The target is a VRR-NUC domain-containing protein. The site lies toward the C-terminal end of the sequence shown, where helices, strands and loops present aromatic, aliphatic and basic side chains.

Target sequence: MATKEGRVQKYAKERFEALGGLVRKLSYEGRSGAPDLLVILPRGVIWFVEVKKDENTKPDPHQLREHERFRKRGANVFVVGSFKQVDKLIEHYYI

Starting nanobody (VHH) binder: QVQLVESGGGLVQSGDSLRLSCTASGRSIRYFFVGWYRQAPGKRRELVADILPNGRTKYADSVKGRFTISRDNTKDTVYLQMNSLKPEDTAVYYCNALDPDTWDSYWGKGTQVTVSS

The two are predicted to dock like this:
Amino acid sequence: MATKEGRVQKYAKERFEALGGLVRKLSYEGRSGAPDLLVILPRGVIWFVEVKKDENTKPDPHQLREHERFRKRGANVFVVGSFKQVDKLIEHYYI
Amino acid sequence: QVQLVESGGGLVQSGDSLRLSCTASGRSIRYFFVGWYRQAPGKRRELVADILPNGRTKYADSVKGRFTISRDNTKDTVYLQMNSLKPEDTAVYYCNALDPDTWDSYWGKGTQVTVSS
Repeated sequence: MATKEGRVQKYAKERFEALGGLVRKLSYEGRSGAPDLLVILPRGVIWFVEVKKDENTKPDPHQLREHERFRKRGANVFVVGSFKQVDKLIEHYYI
Repeated sequence: QVQLVESGGGLVQSGDSLRLSCTASGRSIRYFFVGWYRQAPGKRRELVADILPNGRTKYADSVKGRFTISRDNTKDTVYLQMNSLKPEDTAVYYCNALDPDTWDSYWGKGTQVTVSS
């Protein structure tokens, strides 16, 4: 039976693939804090996506520090906790 | 808590330029997504331009080539340079900042831009 987080992740993957995206689960060898998904979209767009079970679940402090490290280097990091947030991310920030 | 204050609005003639500023206080908006929205009387609020933390920008079709969004993180300020203004650009312009980790959203009170013929 799929978890709430698993359903959001599946939806995100399907939506990104529908745009022609390549989606990979991301993990670090011997380290924690990697964003859940690496997303490569058309036109060379690269997103890192953290998936949460709902809109009210916030990243933990270790994840927040890693998001800041990514952003300092110009990487796009997003957090989604619902189908609606996935849709908003695509509609507003992908062109 | 983030407070946003817009400035730079006013009454101008068609073809003129204005530069709007949105300055944050309370917390830095360095890594927030920041956008300019506008609302004309009797119309819905619409996105004008936004800027991602890494500098990527998006514009409404109606303002492409005329408006430029930019940010200065040392001042926690986002700008909207509006060139070749038209009467149709008349609206209250609002700044919005969105925290990408929490989706918390913050709005300014707006600044009026009026473009006469």

All structures and binding effects described here are computed, not measured. Numbering is sequential along each chain and follows no antibody scheme. Each step modifies the template, the best design so far.

## Step 1: Position 56

For the p.Arg56Asp variant, the predicted strength of binding persists. Binder Arg56, in CDR2, only grazes target Val45, Tyr93 and Ile95, and aspartate makes no lasting contact. This peripheral location probably explains why charge reversal is tolerated. The template keeps arginine.

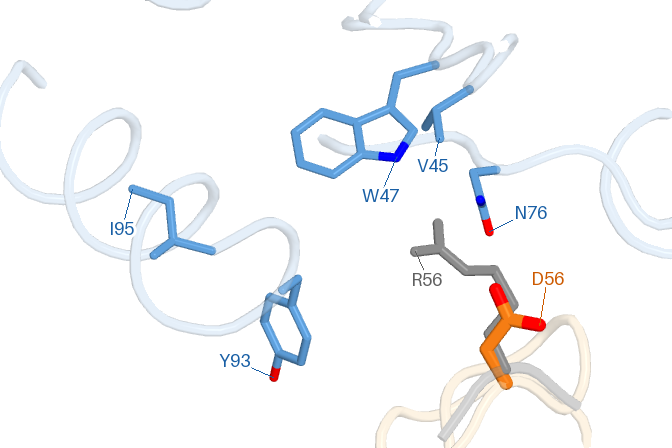
The p.Arg56Asp change (old side chain gray, new orange) with target Val45, Trp47, Asn76, Tyr93 and Ile95 (blue). The close-ups each come from a single predicted structure, whose polar contacts are dashed; a bond that most other predictions lack is treated as absent in the text.

## Step 2: Positions 52 and 54

With p.Leu52Val and p.Asn54Asp, predicted affinity goes up. In CDR2, Val52 keeps leucine's contact with target Tyr93 and adds target His92. Binder Asp54 retains the hydrogen bond to target Asn76 and rests against target Asn76 and Tyr93 instead of Gly74. Binder Phe33 and Leu98 also gain contacts, suggesting a closer fit, though neither change can be credited alone. Both enter the template.

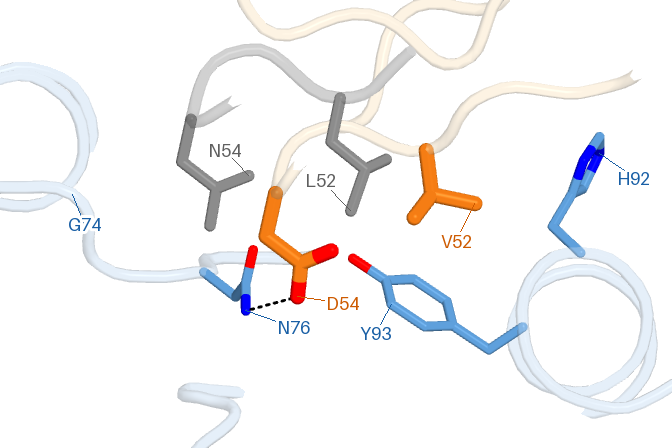
The p.Leu52Val and p.Asn54Asp changes with target Gly74, Asn76, His92 and Tyr93.

## Step 3: Positions 52, 101 and 103

Together, p.Val52Met, p.Asp101Gln and p.Trp103Tyr severely compromise predicted affinity. In the template's CDR3, Asp101 forms a salt bridge with target Arg71, and Trp103 lies against target Gln85, Lys88 and Leu89. The variant cannot be placed reliably. Losing the charge and the broad ring may both contribute.

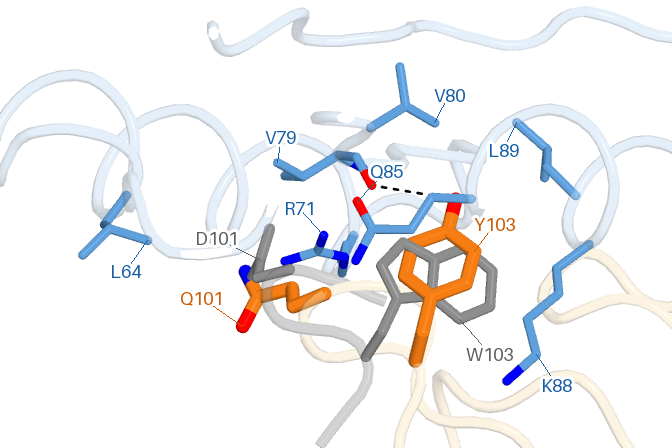
The p.Asp101Gln and p.Trp103Tyr changes with target Arg71, Val79, Gln85, Lys88 and Leu89.

## Step 4: Position 98

In the predictions, p.Leu98Val seems to help binding, and it is carried forward. Shortening this CDR3 side chain removes its contact with target His92, which binder Trp103 now reaches. The smaller residue may leave the tryptophan room to settle.

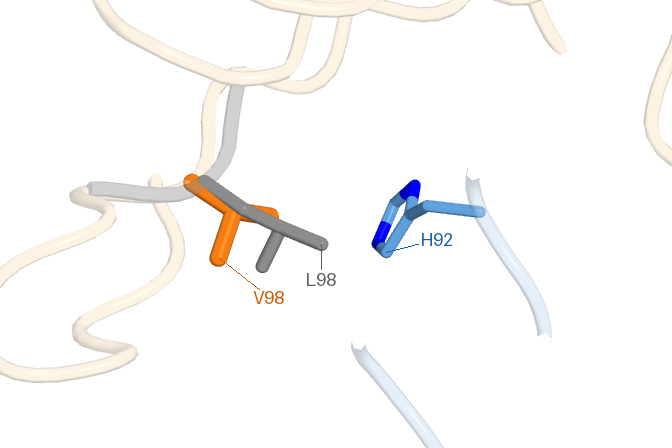
The p.Leu98Val change with target His92.

## Step 5: Position 50

The complex bearing p.Asp50Tyr is predicted to be far looser than with the template. Binder Asp50, in CDR2, hydrogen-bonds to target His92, whereas tyrosine leans on target Tyr93. Binder Val52, Pro53 and Asp54 also lose interactions, suggesting that the bulky ring displaces the loop.

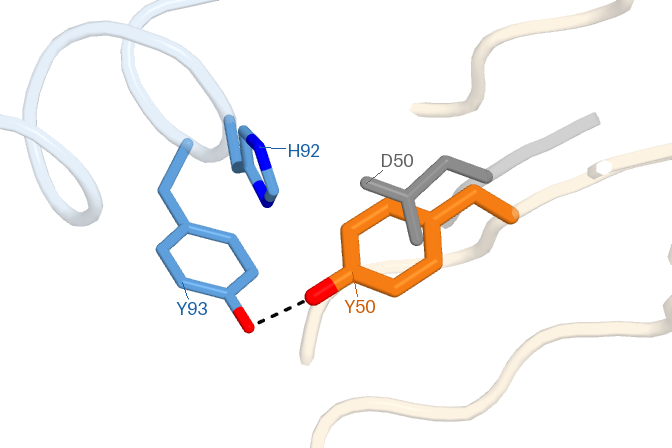
The p.Asp50Tyr change with target His92 and Tyr93.

## Step 6: Position 54

The p.Asp54Tyr change is likely a large setback. Binder Asp54 hydrogen-bonds to target Asn76 and Tyr93, while tyrosine merely brushes the former. A short hydrogen-bond acceptor appears to fit between these donors better than a large ring.

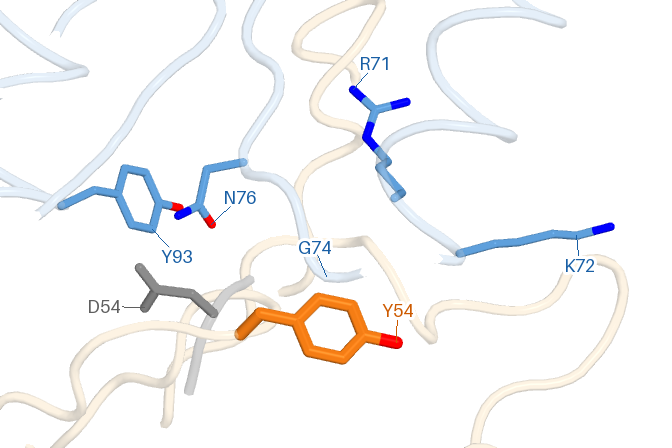
The p.Asp54Tyr change with target Arg71, Lys72, Gly74, Asn76 and Tyr93.

## Step 7: Positions 31 and 50

For the variant with p.Tyr31His and p.Asp50Tyr, computed binding strength shrinks sharply. Binder His31, in CDR1, preserves the contact with target Arg71. Binder Tyr50 again trades the bond to target His92 for contact with target Tyr93, and the histidine offers no apparent rescue.

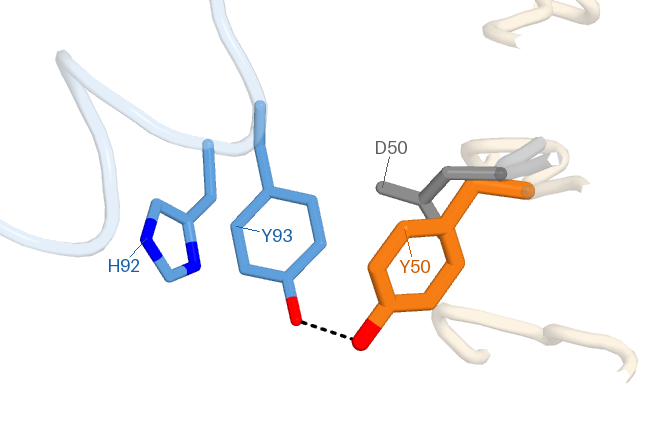
The p.Asp50Tyr change with target His92 and Tyr93.

## Step 8: Positions 54 and 100

With p.Asp54His and p.Pro100Gln, predicted affinity is far down, and no dependable binding geometry emerges. The changes remove the hydrogen-bonding carboxylate of binder Asp54 and the rigid ring of CDR3 Pro100, which sits against target Phe78. Either loss could be responsible.

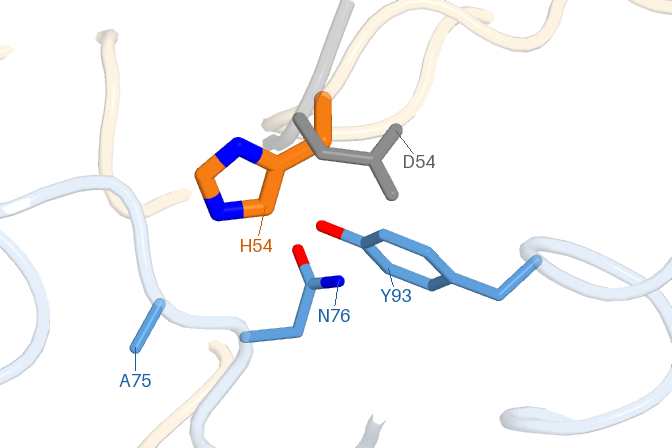
The p.Asp54His change with target Ala75, Asn76 and Tyr93.

## Step 9: Positions 58 and 103

Combining p.Lys58Ile and p.Trp103Glu greatly compromises modelled affinity. In the template, binder Lys58 and Trp103 hydrogen-bond to the target backbone at Glu91 and Val79, respectively. The variant's placement is uncertain, but neither new side chain normally donates such a bond, and glutamate is probably a poor substitute for an aromatic surface beside target Leu89.

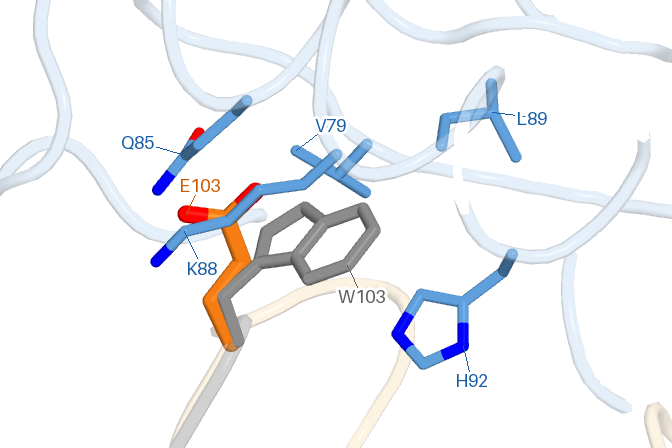
The p.Trp103Glu change, overlaid on the template's pose, with target Val79, Gln85, Lys88, Leu89 and His92.

## Step 10: Positions 31, 32 and 50

Together, p.Tyr31His, p.Phe32Trp and p.Asp50Tyr seem to help predicted binding, and all three enter the template. Binder His31 still touches target Arg71. Binder Tyr50 now keeps the hydrogen bond to target His92 and contacts target Ile95, with which binder Leu47 and Lys58 also gain interactions.

Only p.Phe32Trp separates this variant from step 7, yet neither residue at that CDR1 position steadily touches the target. Tryptophan may act indirectly, shaping the binder's loops so that Tyr50 fits.

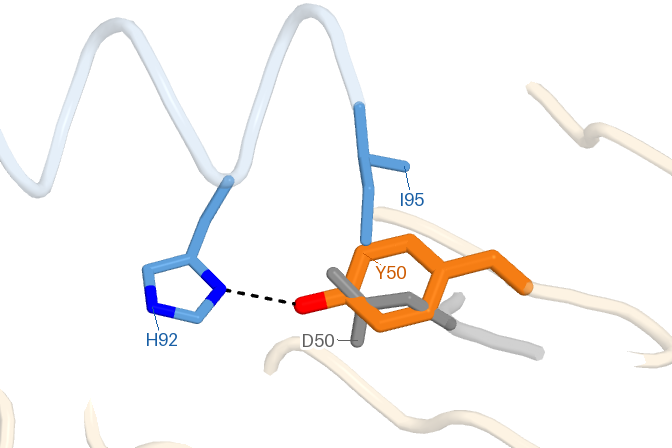
The p.Asp50Tyr change with target His92 and Ile95.

## Step 11: Positions 31, 54 and 103

The complex bearing p.His31Asp, p.Asp54Leu and p.Trp103Tyr is expected to be much looser than with the template. The binder shifts: its Asp31 only skims target Arg71, and its nonpolar Leu54 loses the bonds to target Asn76 and Tyr93. Binder Tyr103 still bonds to target Val79 but misses target Phe78 and His92. The individual effects cannot be separated.

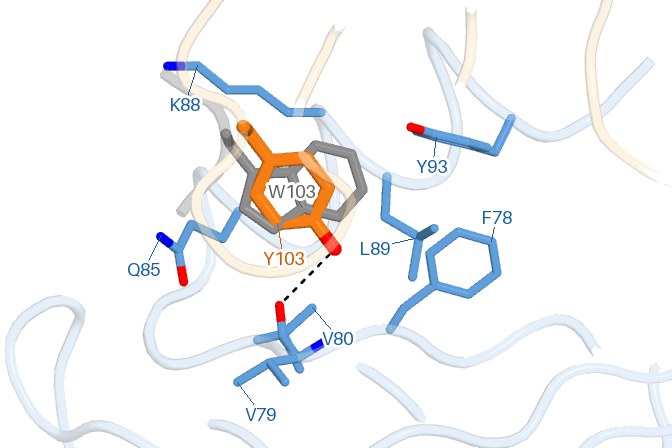
The p.Trp103Tyr change with target Phe78, Val79, Val80, Gln85, Lys88, Leu89 and Tyr93.

## Step 12: Positions 100 and 103

Pairing p.Pro100Tyr with p.Trp103His is likely a major setback. Binder Tyr100 gains a hydrogen bond to target Arg71, and both positions keep their bonds to the target Val79 backbone. However, both lose target Phe78, and the smaller His103 also loses target His92. The polar contacts apparently cannot make up for the lost packing.

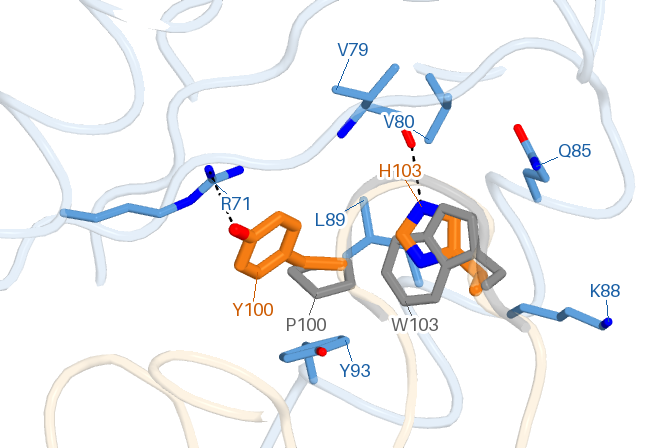
The p.Pro100Tyr and p.Trp103His changes with target Arg71, Val79, Gln85, Lys88 and Leu89.

## Step 13: Position 53

For the p.Pro53Tyr variant, predicted binding strength shrinks substantially. The CDR2 proline rests on target Phe78, whereas tyrosine reaches target Arg71, Ala75 and Asn76. Binder Phe33 and Leu47 also lose contacts, suggesting a disturbance beyond the changed residue.

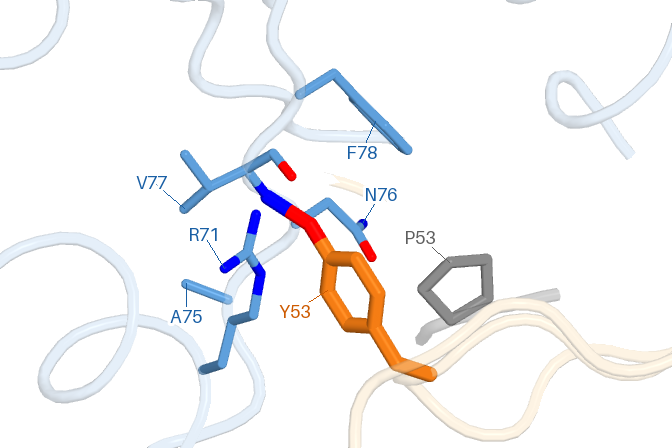
The p.Pro53Tyr change with target Arg71, Ala75, Asn76, Val77 and Phe78.

## Step 14: Position 58

With p.Lys58Trp, computed affinity is flat. Tryptophan maintains this CDR2 position's contact with target Ile95 but loses lysine's hydrogen bond to its backbone. That bond may contribute little, or the larger ring may compensate. The template keeps lysine.

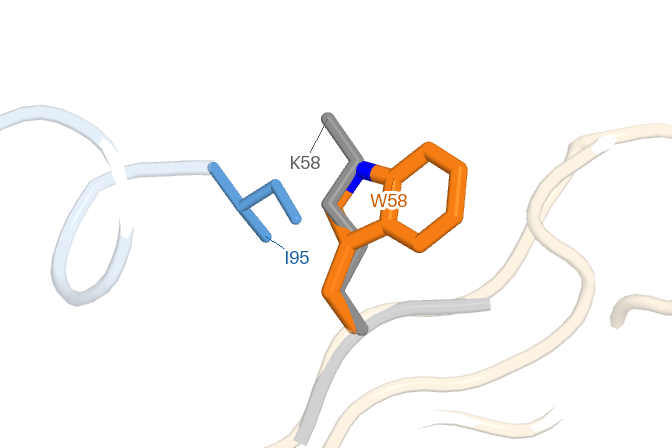
The p.Lys58Trp change with target Ile95.

## Step 15: Positions 98 and 100

The p.Val98Ile and p.Pro100Leu pair strongly compromises predicted affinity. Binder Val98 touches target His92 in the current template, but isoleucine does not do so steadily. Binder Leu100 keeps contact with target Phe78 yet loses the backbone bond to target Val79, so hydrophobic character alone seems insufficient.

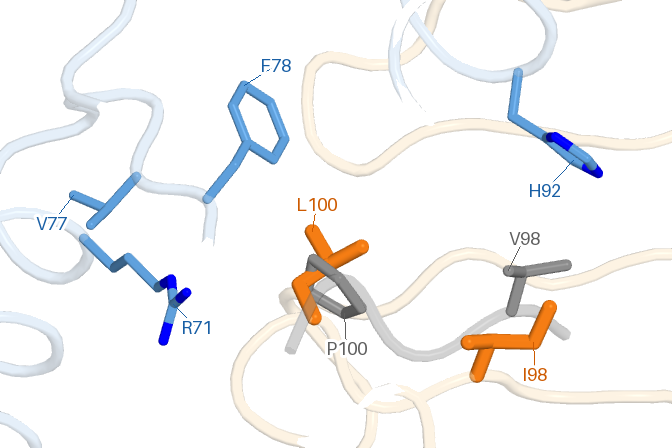
The p.Val98Ile and p.Pro100Leu changes with target Arg71, Val77, Phe78 and His92.

## Step 16: Position 53

In the predictions, p.Pro53Ala seems to hurt binding considerably. Alanine loses target Phe78, and neighboring binder Asp54 loses its bond to target Tyr93. Since small and large replacements both fare poorly, proline's particular shape and backbone constraint probably matter.

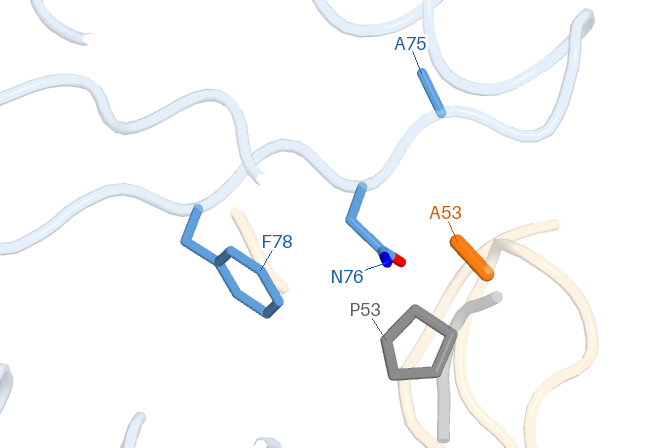
The p.Pro53Ala change with target Ala75, Asn76 and Phe78.

## Step 17: Position 100

The complex bearing p.Pro100Trp is predicted to be far looser than with the template. Tryptophan keeps proline's interactions with target Phe78 and Val79 and adds target Leu89 and Tyr93, so its own contacts do not explain the result. The cost may lie elsewhere, as binder Leu47, Tyr50 and Pro53 each lose an interaction.

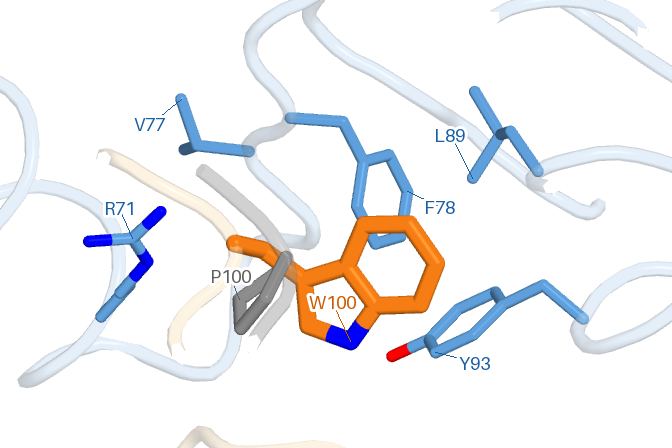
The p.Pro100Trp change with target Arg71, Val77, Phe78, Leu89 and Tyr93.

## Final design and target preferences

The best design comes from step 10 and is predicted to be far better than the start. It carries p.Tyr31His, p.Phe32Trp, p.Asp50Tyr, p.Leu52Val, p.Asn54Asp and p.Leu98Val.

Final sequence: QVQLVESGGGLVQSGDSLRLSCTASGRSIRHWFVGWYRQAPGKRRELVAYIVPDGRTKYADSVKGRFTISRDNTKDTVYLQMNSLKPEDTAVYYCNAVDPDTWDSYWGKGTQVTVSS

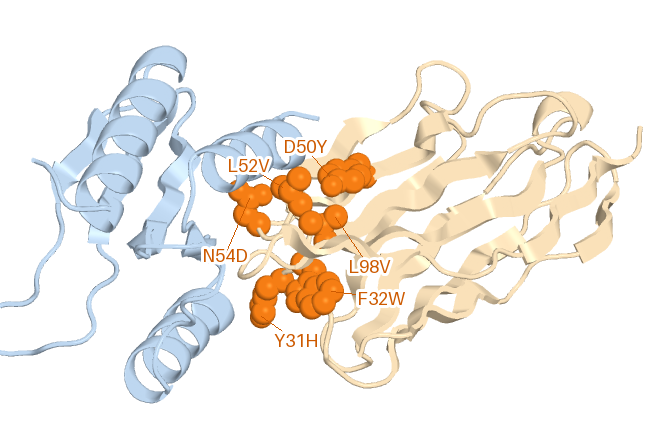
The final complex, with the target pale blue, the binder pale orange and side chains that differ from the start as orange spheres.

The predictions favor a binder that covers target Phe78, His92 and Tyr93 with its Phe33, compact valines at 52 and 98, and rigid prolines at 53 and 100. Short acidic side chains flank this patch: binder Asp54 bonds to target Asn76 and Tyr93, and binder Asp101 pairs with target Arg71. Binder Trp103 supplies a broad ring against the target helix and a hydrogen bond to the target Val79 backbone, although it and binder Asp101 are only ever replaced alongside other residues.

On the binder, Tyr50 is favored only in the combination that includes Trp32 and His31, while positions 56 and 58 tolerate the single changes tried. The predictions argue against replacing either proline, putting a bulky or nonpolar residue at 54, shrinking the ring at 103, or gaining new contacts at the expense of packing on target Phe78.